Design review of a minibinder against S-adenosylmethionine decarboxylase

The surface this binder covers is mostly beta sheet, with aliphatic and aromatic side chains interspersed with histidines and bordered by loops. It belongs to S-adenosylmethionine decarboxylase from Flavobacteriaceae, and the sequence shown may be one domain of the enzyme. All structures and outcomes here come from a prediction model's assessment of the interface, with nothing measured in a laboratory.

Target sequence: MKKNNEKYIALKAEMFHFDTWLSTTNTDQLKHELETLLIDSGFNIVNFIEHNFPIKGYTAVWLLAESHLAIHTFPDQEKTYLQISSCNENKLAVLKQKIKIT

Starting binder sequence: SNESSLKKLAEALVYIAYRESLVEIESLGAVSEESARKVFEEVVERRTKGGFAQIEDPEELKEFMEELEKAFEEAFEAIKEELKNQ

In silico complex, binder last:
Amino acid sequence: MKKNNEKYIALKAEMFHFDTWLSTTNTDQLKHELETLLIDSGFNIVNFIEHNFPIKGYTAVWLLAESHLAIHTFPDQEKTYLQISSCNENKLAVLKQKIKIT
Amino acid sequence: SNESSLKKLAEALVYIAYRESLVEIESLGAVSEESARKVFEEVVERRTKGGFAQIEDPEELKEFMEELEKAFEEAFEAIKEELKNQ
């Protein structure tokens, strides 16, 4: 996809945030389940970036049309940090209801 | 050309911060270039330290920080343009 004239697209709306800790560090499960969760919550995924750190941890970011979701795994602590922000409060609320992790 | 995943990550985090910073700049009335830069710096720091993994490999850290700085300055030019349009 070409992004001429769209590299820095301004958002002119209030931002809503949610963050939580997940109990899994399985990267394949995280990728699949979180991508499905985003799609089922109505988000449009524009880009996906991931990186495995050589010593420990996996970081992934889904760039969405009006938001983002990011994770980082801490395998030595058996937990994963999840953070999402969006200017679409309703989609975020749907995501929060569909996520099974506290 | 093939970009490293660390470069792509740095660019994504800065882009996220850019979008969030414009909202915060408007809310705070940070209309000067200096005040807008401080807001952007704080948002970028929040997105790179408060919610993401610490990079332990020195060469990866160096690459990430170099890419982050480059992305920061490019995005801040875009913030300055948005300030002119307000």
């Amino acid at each position: 996809m070409k992004k001429n004239n769209e590299k820095y697209i301004a958002l002119k709306a209030e931002m809503f945030h949610f963050d939580t800790w997940l109990s899994t560090t399985n990267t394949d499960q995280l990728k699949h389940e979180l991508e499905t969760l985003l799609i089922d919550s109505g988000f449009n995924i524009v880009n996906f970036i991931e990186h495995n750190f050589p010593i420990k941890g996996y970081t992934a970011v889904w760039l969405l049309a009006e938001s983002h979701l990011a994770i980082h795994t801490f395998p030595d602590q058996e937990k994963t940090y999840l953070q999402i922000s969006s200017c679409n409060e309703n989609k975020l609320a749907v995501l929060k209801q569909k996520i099974k992790i506290t | 050309s093939n970009e490293s995943s660390l470069k792509k990550l740095a660019e994504a985090l800065v882009y996220i911060a850019y979008r969030e910073s414009l909202v915060e700049i408007e809310s705070l009335g940070a209309v000067s270039e200096e005040s807008a830069r401080k807001v952007f710096e704080e948002v970028v720091e929040r997105r790179t330290k408060g919610g993401f993994a610490q990079i332990e490999d020195p060469e990866e850290l160096k690459e990430f920080m170099e890419e982050l700085e480059k992305a920061f300055e490019e995005a801040f030019e875009a913030i300055k343009e948005e300030l002119k349009n307000q």

The binder has 86 residues in three helices and lays the first helix along the sheet. Substitutions are always in the binder. Each mutant is made from, and compared with, the baseline, meaning the best design so far.

The first mutant is p.Ser5Thr/p.Glu20Ser, both in helix 1. Ser5 rests against target His51 and hydrogen bonds to it, while Glu20 hydrogen bonds to target Ser85. The mutant is far inferior by the score, and the model cannot place it reliably. Threonine adds a branch and serine shortens the reach, but their effects cannot be separated here.

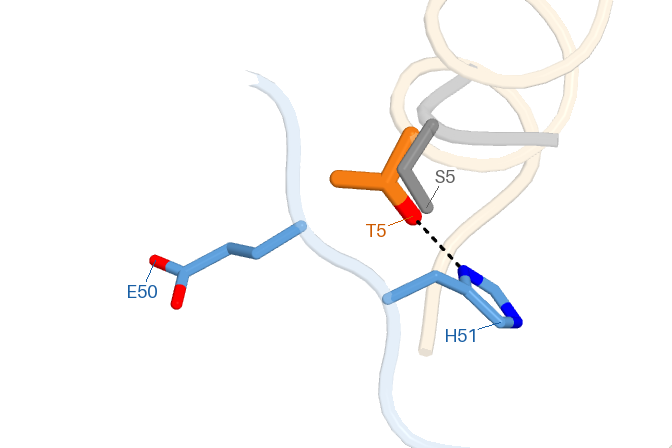
The p.Ser5Thr substitution beside target Glu50 and His51, with the old side chain in gray, the new one in orange and target residues in blue. Here and below, any dashes link polar atoms that lie close in one sampled model; the discussion ignores those that don't recur across predictions.

On its own, p.Glu20Gln replaces the carboxylate that bonds to target Ser85 with an amide. This is predicted to impair binding severely, leaving no dependable pose. Glutamine is about the same size, so the negative charge or the stronger hydrogen bond acceptor probably matters.

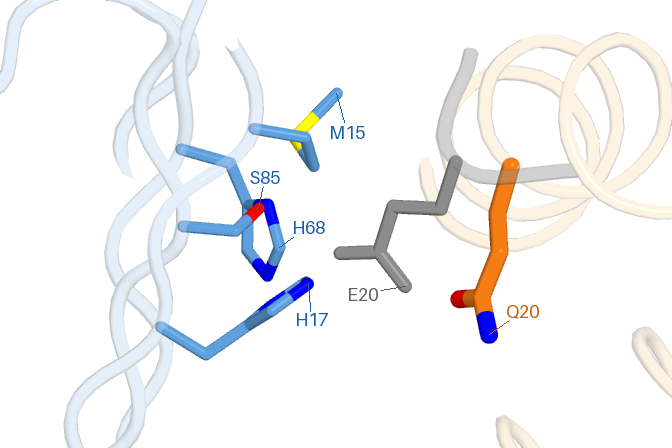
The p.Glu20Gln substitution with target Met15, His17, His68 and Ser85.

In p.Tyr15Leu, an aliphatic side chain replaces a helix 1 ring that lies against target Tyr8 and Leu63. The modelled interface deteriorates sharply, and the binder's placement becomes uncertain. In this design, leucine may be unable to span those two residues as tyrosine does.

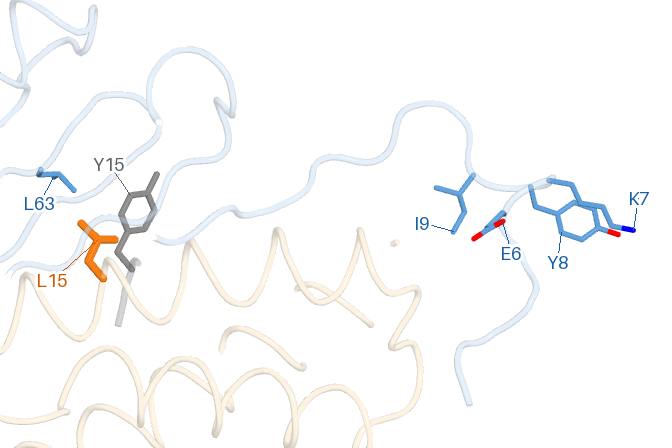
The p.Tyr15Leu substitution near target Lys7, Tyr8 and Leu63.

Glu60, in helix 3, hydrogen bonds to target His51 and touches Pro54. With p.Glu60Leu, the binder is less likely to bind, by the model. Leu60 makes no lasting contact. Binder Asn2 now meets His51, but binder Ala12 and Phe52 lose target Leu63 and Val61, respectively. A polar partner for His51 probably helps seat the binder.

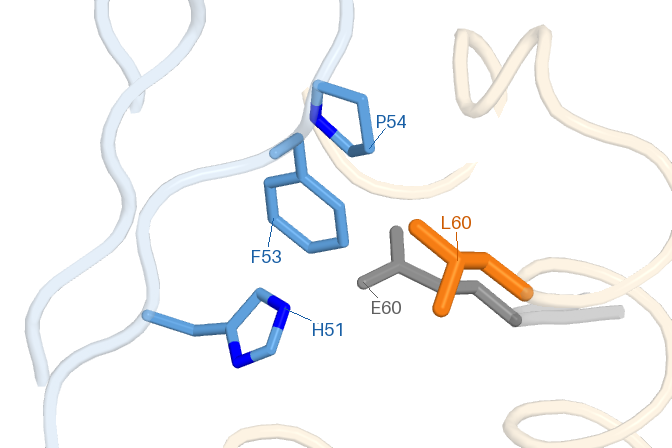
The p.Glu60Leu substitution with target His51, Phe53 and Pro54.

The substitution p.Glu20Leu puts a hydrocarbon in place of the partner of target Ser85. It is predicted to destabilize the complex greatly, and no convincing arrangement emerges. Leucine has neither charge nor hydrogen bonding capacity, which fits the reading of the glutamine mutant.

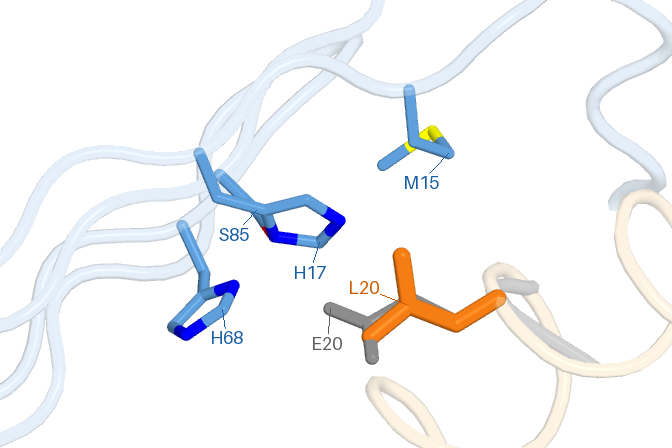
The p.Glu20Leu variant laid onto the earlier design's pose, with target Met15, His17, His68 and Ser85.

In helix 2, p.Phe52Tyr adds a hydroxyl to a ring that leans on target Val61. The mutant is about level by the score, and the baseline stays. Tyr52 has no persistent contact with the target, suggesting that the original one contributes little.

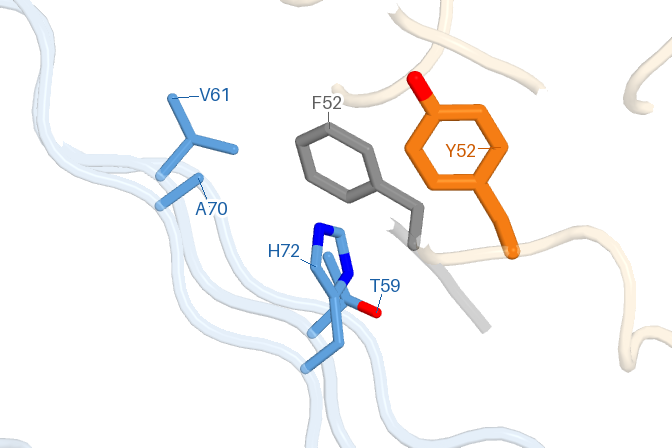
The p.Phe52Tyr substitution near target Thr59, Val61, Ala70 and His72.

The pair p.Leu9Asn/p.Arg47Gln alters two helices. Leu9 in helix 1 nestles against target Ile49 and Thr59, while Arg47 in helix 2 only grazes target His17, His68, Gln83 and Ser85. By the model, this mutant is much less likely to bind, and its position is unresolved. An amide on a greasy patch is a plausible cause, though losing the arginine may contribute.

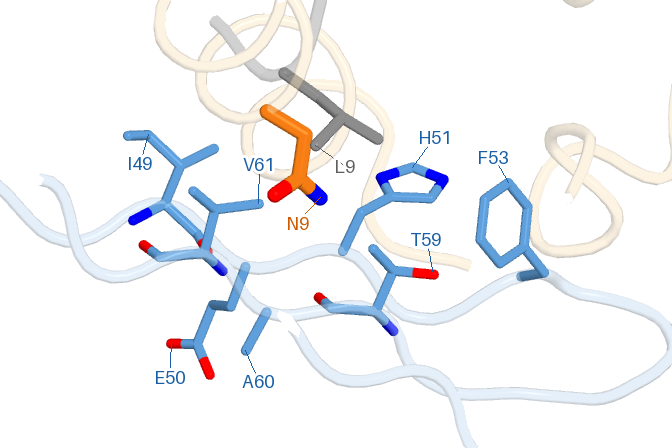
The p.Leu9Asn variant laid onto the earlier design's pose, near target Ile49, Phe53, Thr59 and Val61.

With p.Tyr15Phe/p.Glu60Lys, the ring against target Tyr8 and Leu63 loses its hydroxyl, and the partner of target His51 reverses charge. The modelled interface deteriorates drastically, without a trustworthy pose. Charge reversal is the larger chemical change and agrees with the earlier sensitivity of Glu60, but neither substitution is isolated.

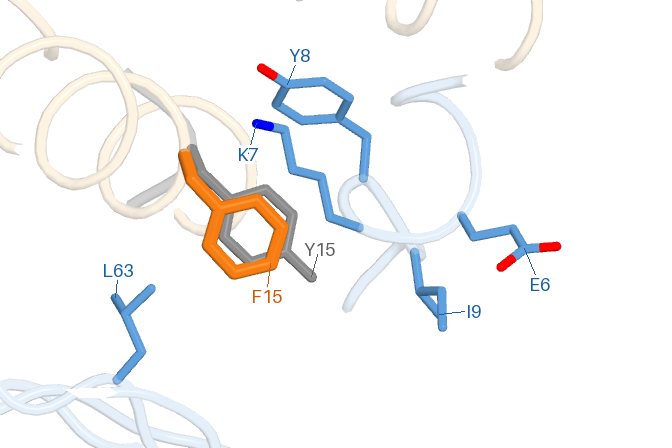
The p.Tyr15Phe substitution near target Lys7, Tyr8 and Leu63.

Next, p.Leu13Phe enlarges a helix 1 residue that has no regular contact with the target. This is predicted to improve binding, and Phe13 enters the baseline. The ring lies across target Thr59, Val61, Ala70 and His72, apparently filling space that leucine leaves open. Binder Ala53 gains target Phe74, and binder Gln54 reaches target Phe53 and bonds to the Tyr58 backbone. Binder Ala12 and Phe52 give up target Leu63 and Val61, respectively.

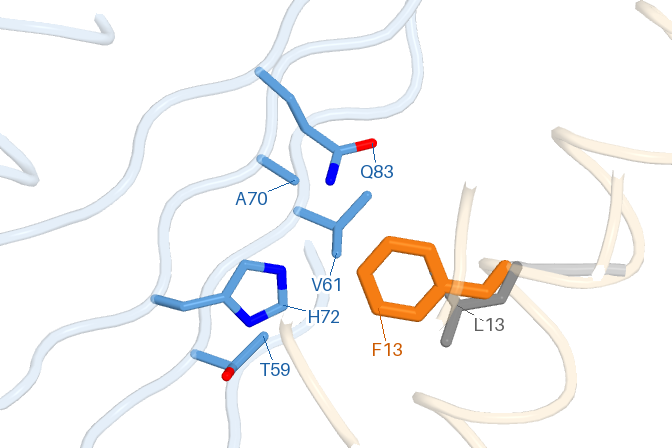
The p.Leu13Phe substitution with target Thr59, Val61, Ala70, His72 and Gln83.

In p.Ser5Ile, a branched hydrocarbon replaces the serine that touches and bonds to target His51. The result is greatly inferior by the score. Ile5 still touches His51 but cannot bond to it. Binder Leu6 moves from target His51 to Phe53, binder Leu9 loses target Thr59, and binder Ala12 loses target Ile49. The nonpolar bulk may be unseating this end of the helix.

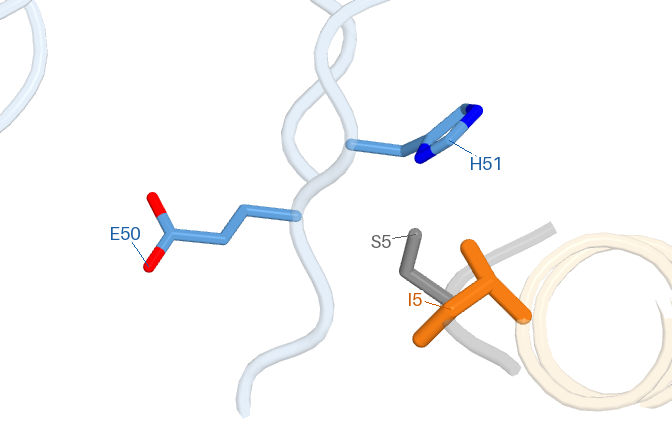
The p.Ser5Ile substitution beside target Glu50 and His51.

Further along helix 1, p.Ser27Trp places a large ring at a position with no sustained target contact. A large destabilization of the complex is predicted. Trp27 meets target Leu11 and Glu14 and hydrogen bonds to the latter, but the binder shifts. Binder Gln54 loses its bond to the target Thr73 backbone, and binder Glu60 its bond to target His51. The new contacts seem to cost more elsewhere than they supply.

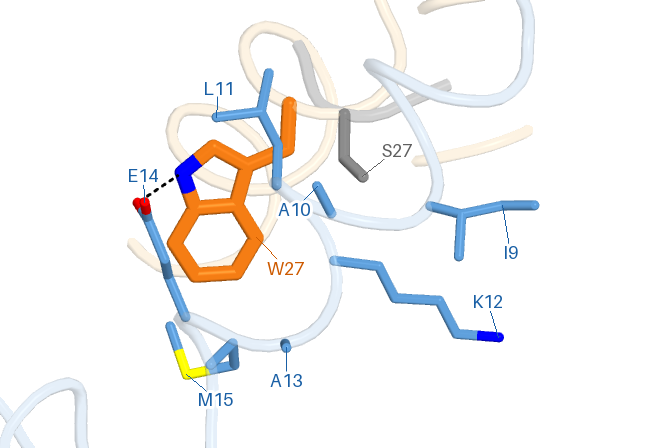
The p.Ser27Trp substitution beside the target stretch from Ile9 to Met15.

Glu56, in the loop after helix 2, touches target Ile55 and forms a salt bridge with Lys56, while lying near the like charge of target Asp76. With p.Glu56Ile, the modelled interface deteriorates. Ile56 turns to target Phe53, as do binder Leu6 and Phe52, and binder Arg47 bonds to target His68. However, binder Phe13 loses target Thr59, Val61 and Ala70. The salt bridge and that packing probably outweigh any relief of repulsion.

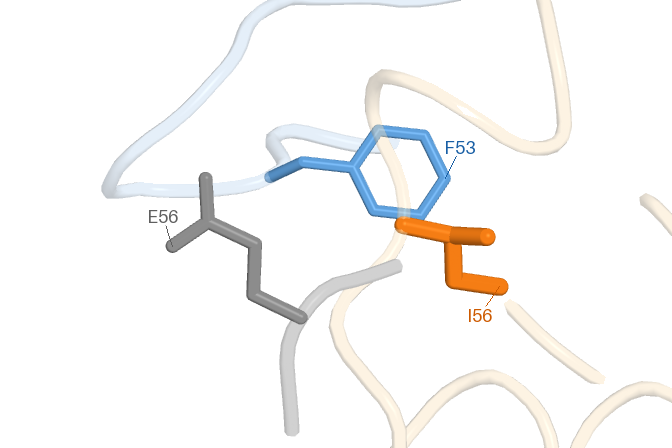
The p.Glu56Ile substitution beside target Phe53, with the old binder laid onto the new pose.

Two tyrosines come in with p.Ile16Tyr/p.Arg47Tyr. Ile16 sits against target Leu63 and His68, and Arg47 now hydrogen bonds to target His17 and Gln83 while touching His68. Predicted binding is heavily impaired, and the model settles on no clear pose. Crowding near His68, loss of the arginine's bonds, or both could be responsible.

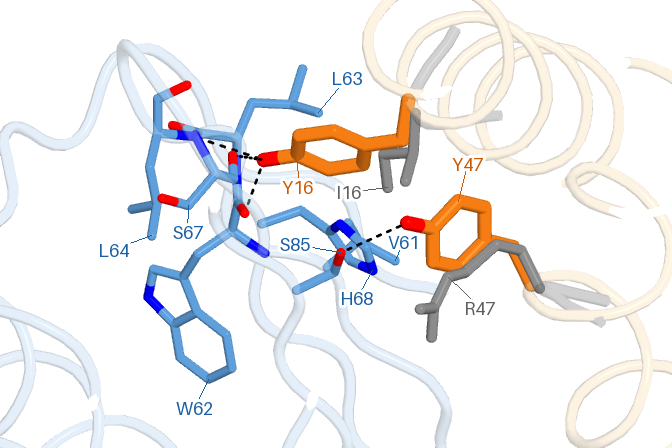
The p.Ile16Tyr/p.Arg47Tyr mutant near target Val61, Leu63, His68 and Ser85.

In p.Leu9Phe/p.Glu20Leu, the leucine against target Ile49 and Thr59 becomes aromatic, and the glutamate, here resting on target His17, becomes nonpolar. This design is far less likely to bind, by the model, and has no reliable placement. Leu20 was already costly alone, so little can be concluded about Phe9.

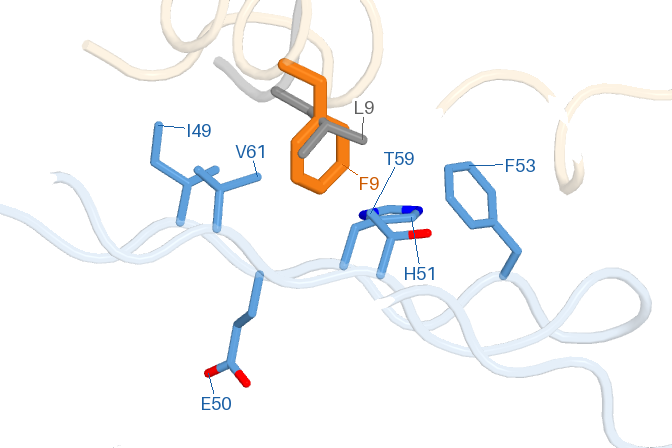
The p.Leu9Phe substitution near target Ile49, His51, Phe53, Thr59 and Val61.

The mutant p.Gly51Ala/p.Ile55Ala adds a methyl in helix 2 and trims the following loop. Gly51 only brushes target Phe53 and His72, and Ile55 rests on Phe53. The pair is predicted to stabilize the complex, and both alanines join the baseline. The Ala51 backbone hydrogen bonds to target His72, Ala55 keeps target Phe53, and binder Leu6 and Leu9 also reach that ring. A firmer helix or a less crowded loop could explain the gain, which belongs to the pair.

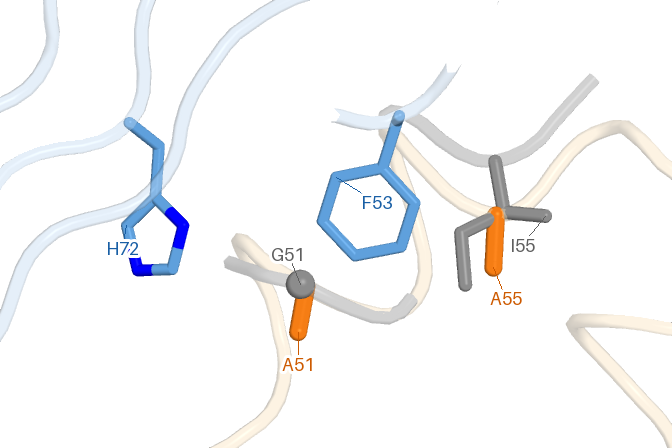
The p.Gly51Ala/p.Ile55Ala substitutions with target Phe53 and His72.

With p.Ser5Asp/p.Gly50Leu, the serine bonded to target His51 becomes acidic, and a helix 2 glycine that skims target His72 and Phe74 gains a side chain. Predicted binding is essentially unchanged, so neither is kept. Asp5 touches His51 without the bond, and Leu50 covers target His72, Phe74 and Tyr81. Binder Phe13 loses target Ala70, and binder Arg47 loses target His68 and its bond to Gln83. Gains and losses may cancel.

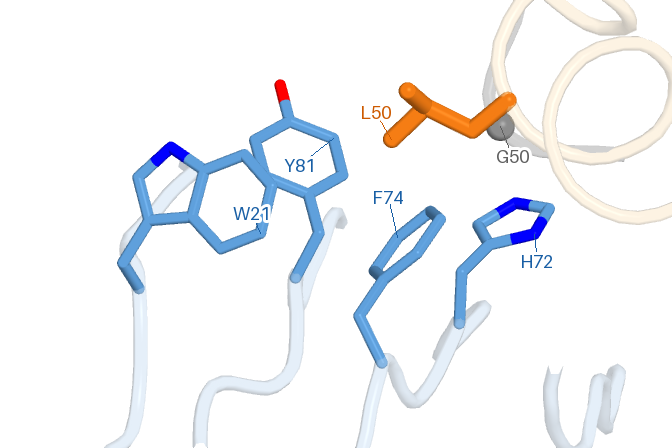
The p.Gly50Leu substitution with target Trp21, His72, Phe74 and Tyr81.

The mutant p.Asn2Ala/p.Glu20Leu changes a terminal residue with no stable contact, along with the glutamate that here touches target Met15 and bonds to Ser85. It is inferior by the score. Ala2 stays uninvolved, and Leu20 keeps only Met15. Binder Arg47 gains a bond to target His68, but binder Phe13 loses target Ala70, and binder Arg19 loses its bonds to the backbone of target Leu64 and Ser67. Glu20 may help position its neighbour, although this background seems to tolerate its loss better.

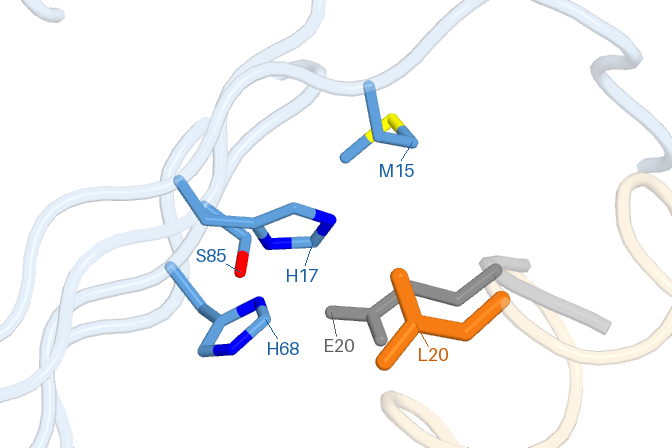
The p.Glu20Leu substitution with target Met15, His17, His68 and Ser85.

In p.Phe13Leu/p.Gly50Ile, the ring on target Thr59, Val61, Ala70 and His72 reverts to leucine, and the glycine near target His72 and Phe74 becomes branched. The model predicts impaired binding. Ile50 reaches target His72, Phe74 and Tyr81, but Leu13 scarcely meets target Val61. Binder Leu9 and Arg47 also lose target Ile49 and His68, respectively. Given the earlier isolated gain from Phe13, its removal is the likelier cause.

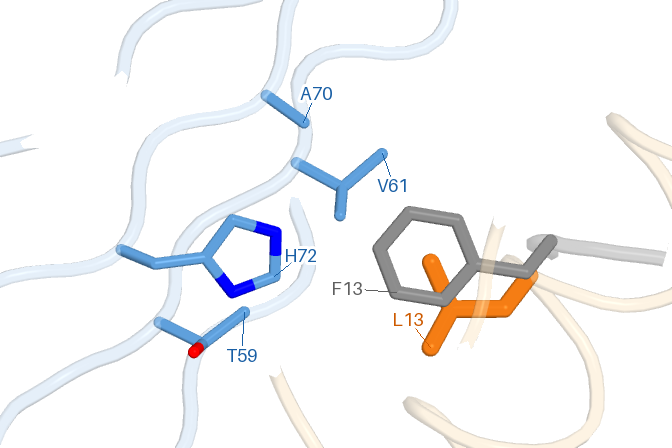
The p.Phe13Leu substitution with target Thr59, Val61, Ala70 and His72.

The pair p.Tyr15Ile/p.Gly50Met replaces the ring against target Tyr8 and Leu63 and the glycine beside target His72 and Phe74. The modelled interface improves, and both substitutions are carried forward. Ile15 only grazes Leu63, while Met50 reaches target Trp21 as well as His72, Phe74 and Tyr81. Binder Phe13 loses target Ala70, and binder Arg47 leaves target His68 and touches Gln83 without bonding to it. Long, flexible methionine plausibly suits this aromatic cluster, but neither substitution is tested alone. The contacts do not settle why Ile15 is tolerated here when Leu15 was so costly earlier.

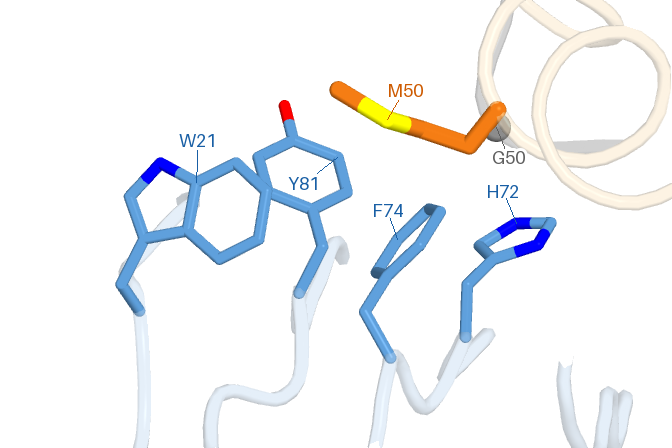
The p.Gly50Met substitution with target Trp21, His72, Phe74 and Tyr81.

This last mutant is the best overall. It carries p.Leu13Phe/p.Tyr15Ile/p.Gly50Met/p.Gly51Ala/p.Ile55Ala, is far superior to the start by the score, and has a confidently predicted interface.

Final binder sequence: SNESSLKKLAEAFVIIAYRESLVEIESLGAVSEESARKVFEEVVERRTKMAFAQAEDPEELKEFMEELEKAFEEAFEAIKEELKNQ

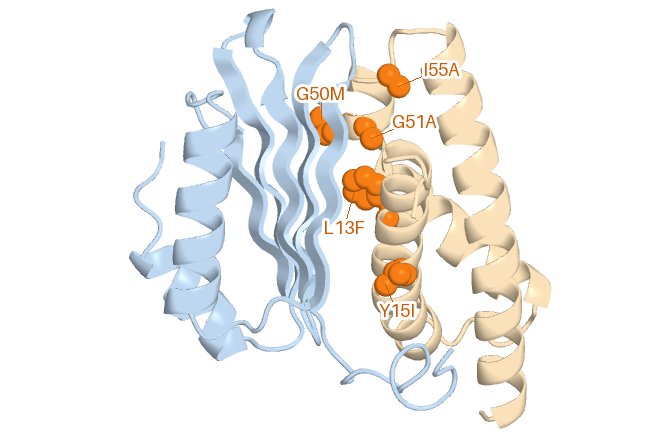
The whole final complex, with the target in pale blue, the binder in pale orange and side chains that differ from the start as orange spheres.

The predictions favor a nonpolar core on this target's sheet. The clearest case is phenylalanine at binder position 13, over target Thr59, Val61 and His72. Beside it, the best design keeps Leu9 against target Ile49, Phe53 and Thr59, and Ile16 against target Leu63 and His68. Methionine at binder position 50, facing target Trp21, Phe74 and Tyr81, and alanines at 51 and 55 are also favored, though the evidence comes from paired substitutions.

Around that core, the model prefers polar side chains. These are a small one at binder position 5 and glutamate at 60 for target His51, glutamate at 56 for target Lys56, and glutamate at 20 near target Met15, His17 and Ser85. Binder Arg19, Arg47 and Gln54 supply further hydrogen bonds in the final model. The predictions argue against nonpolar replacements at binder positions 5, 20, 56 and 60, against tryptophan at 27, and against removing Tyr15 without added support elsewhere. New contacts appear to help only when the rest of the binder stays seated.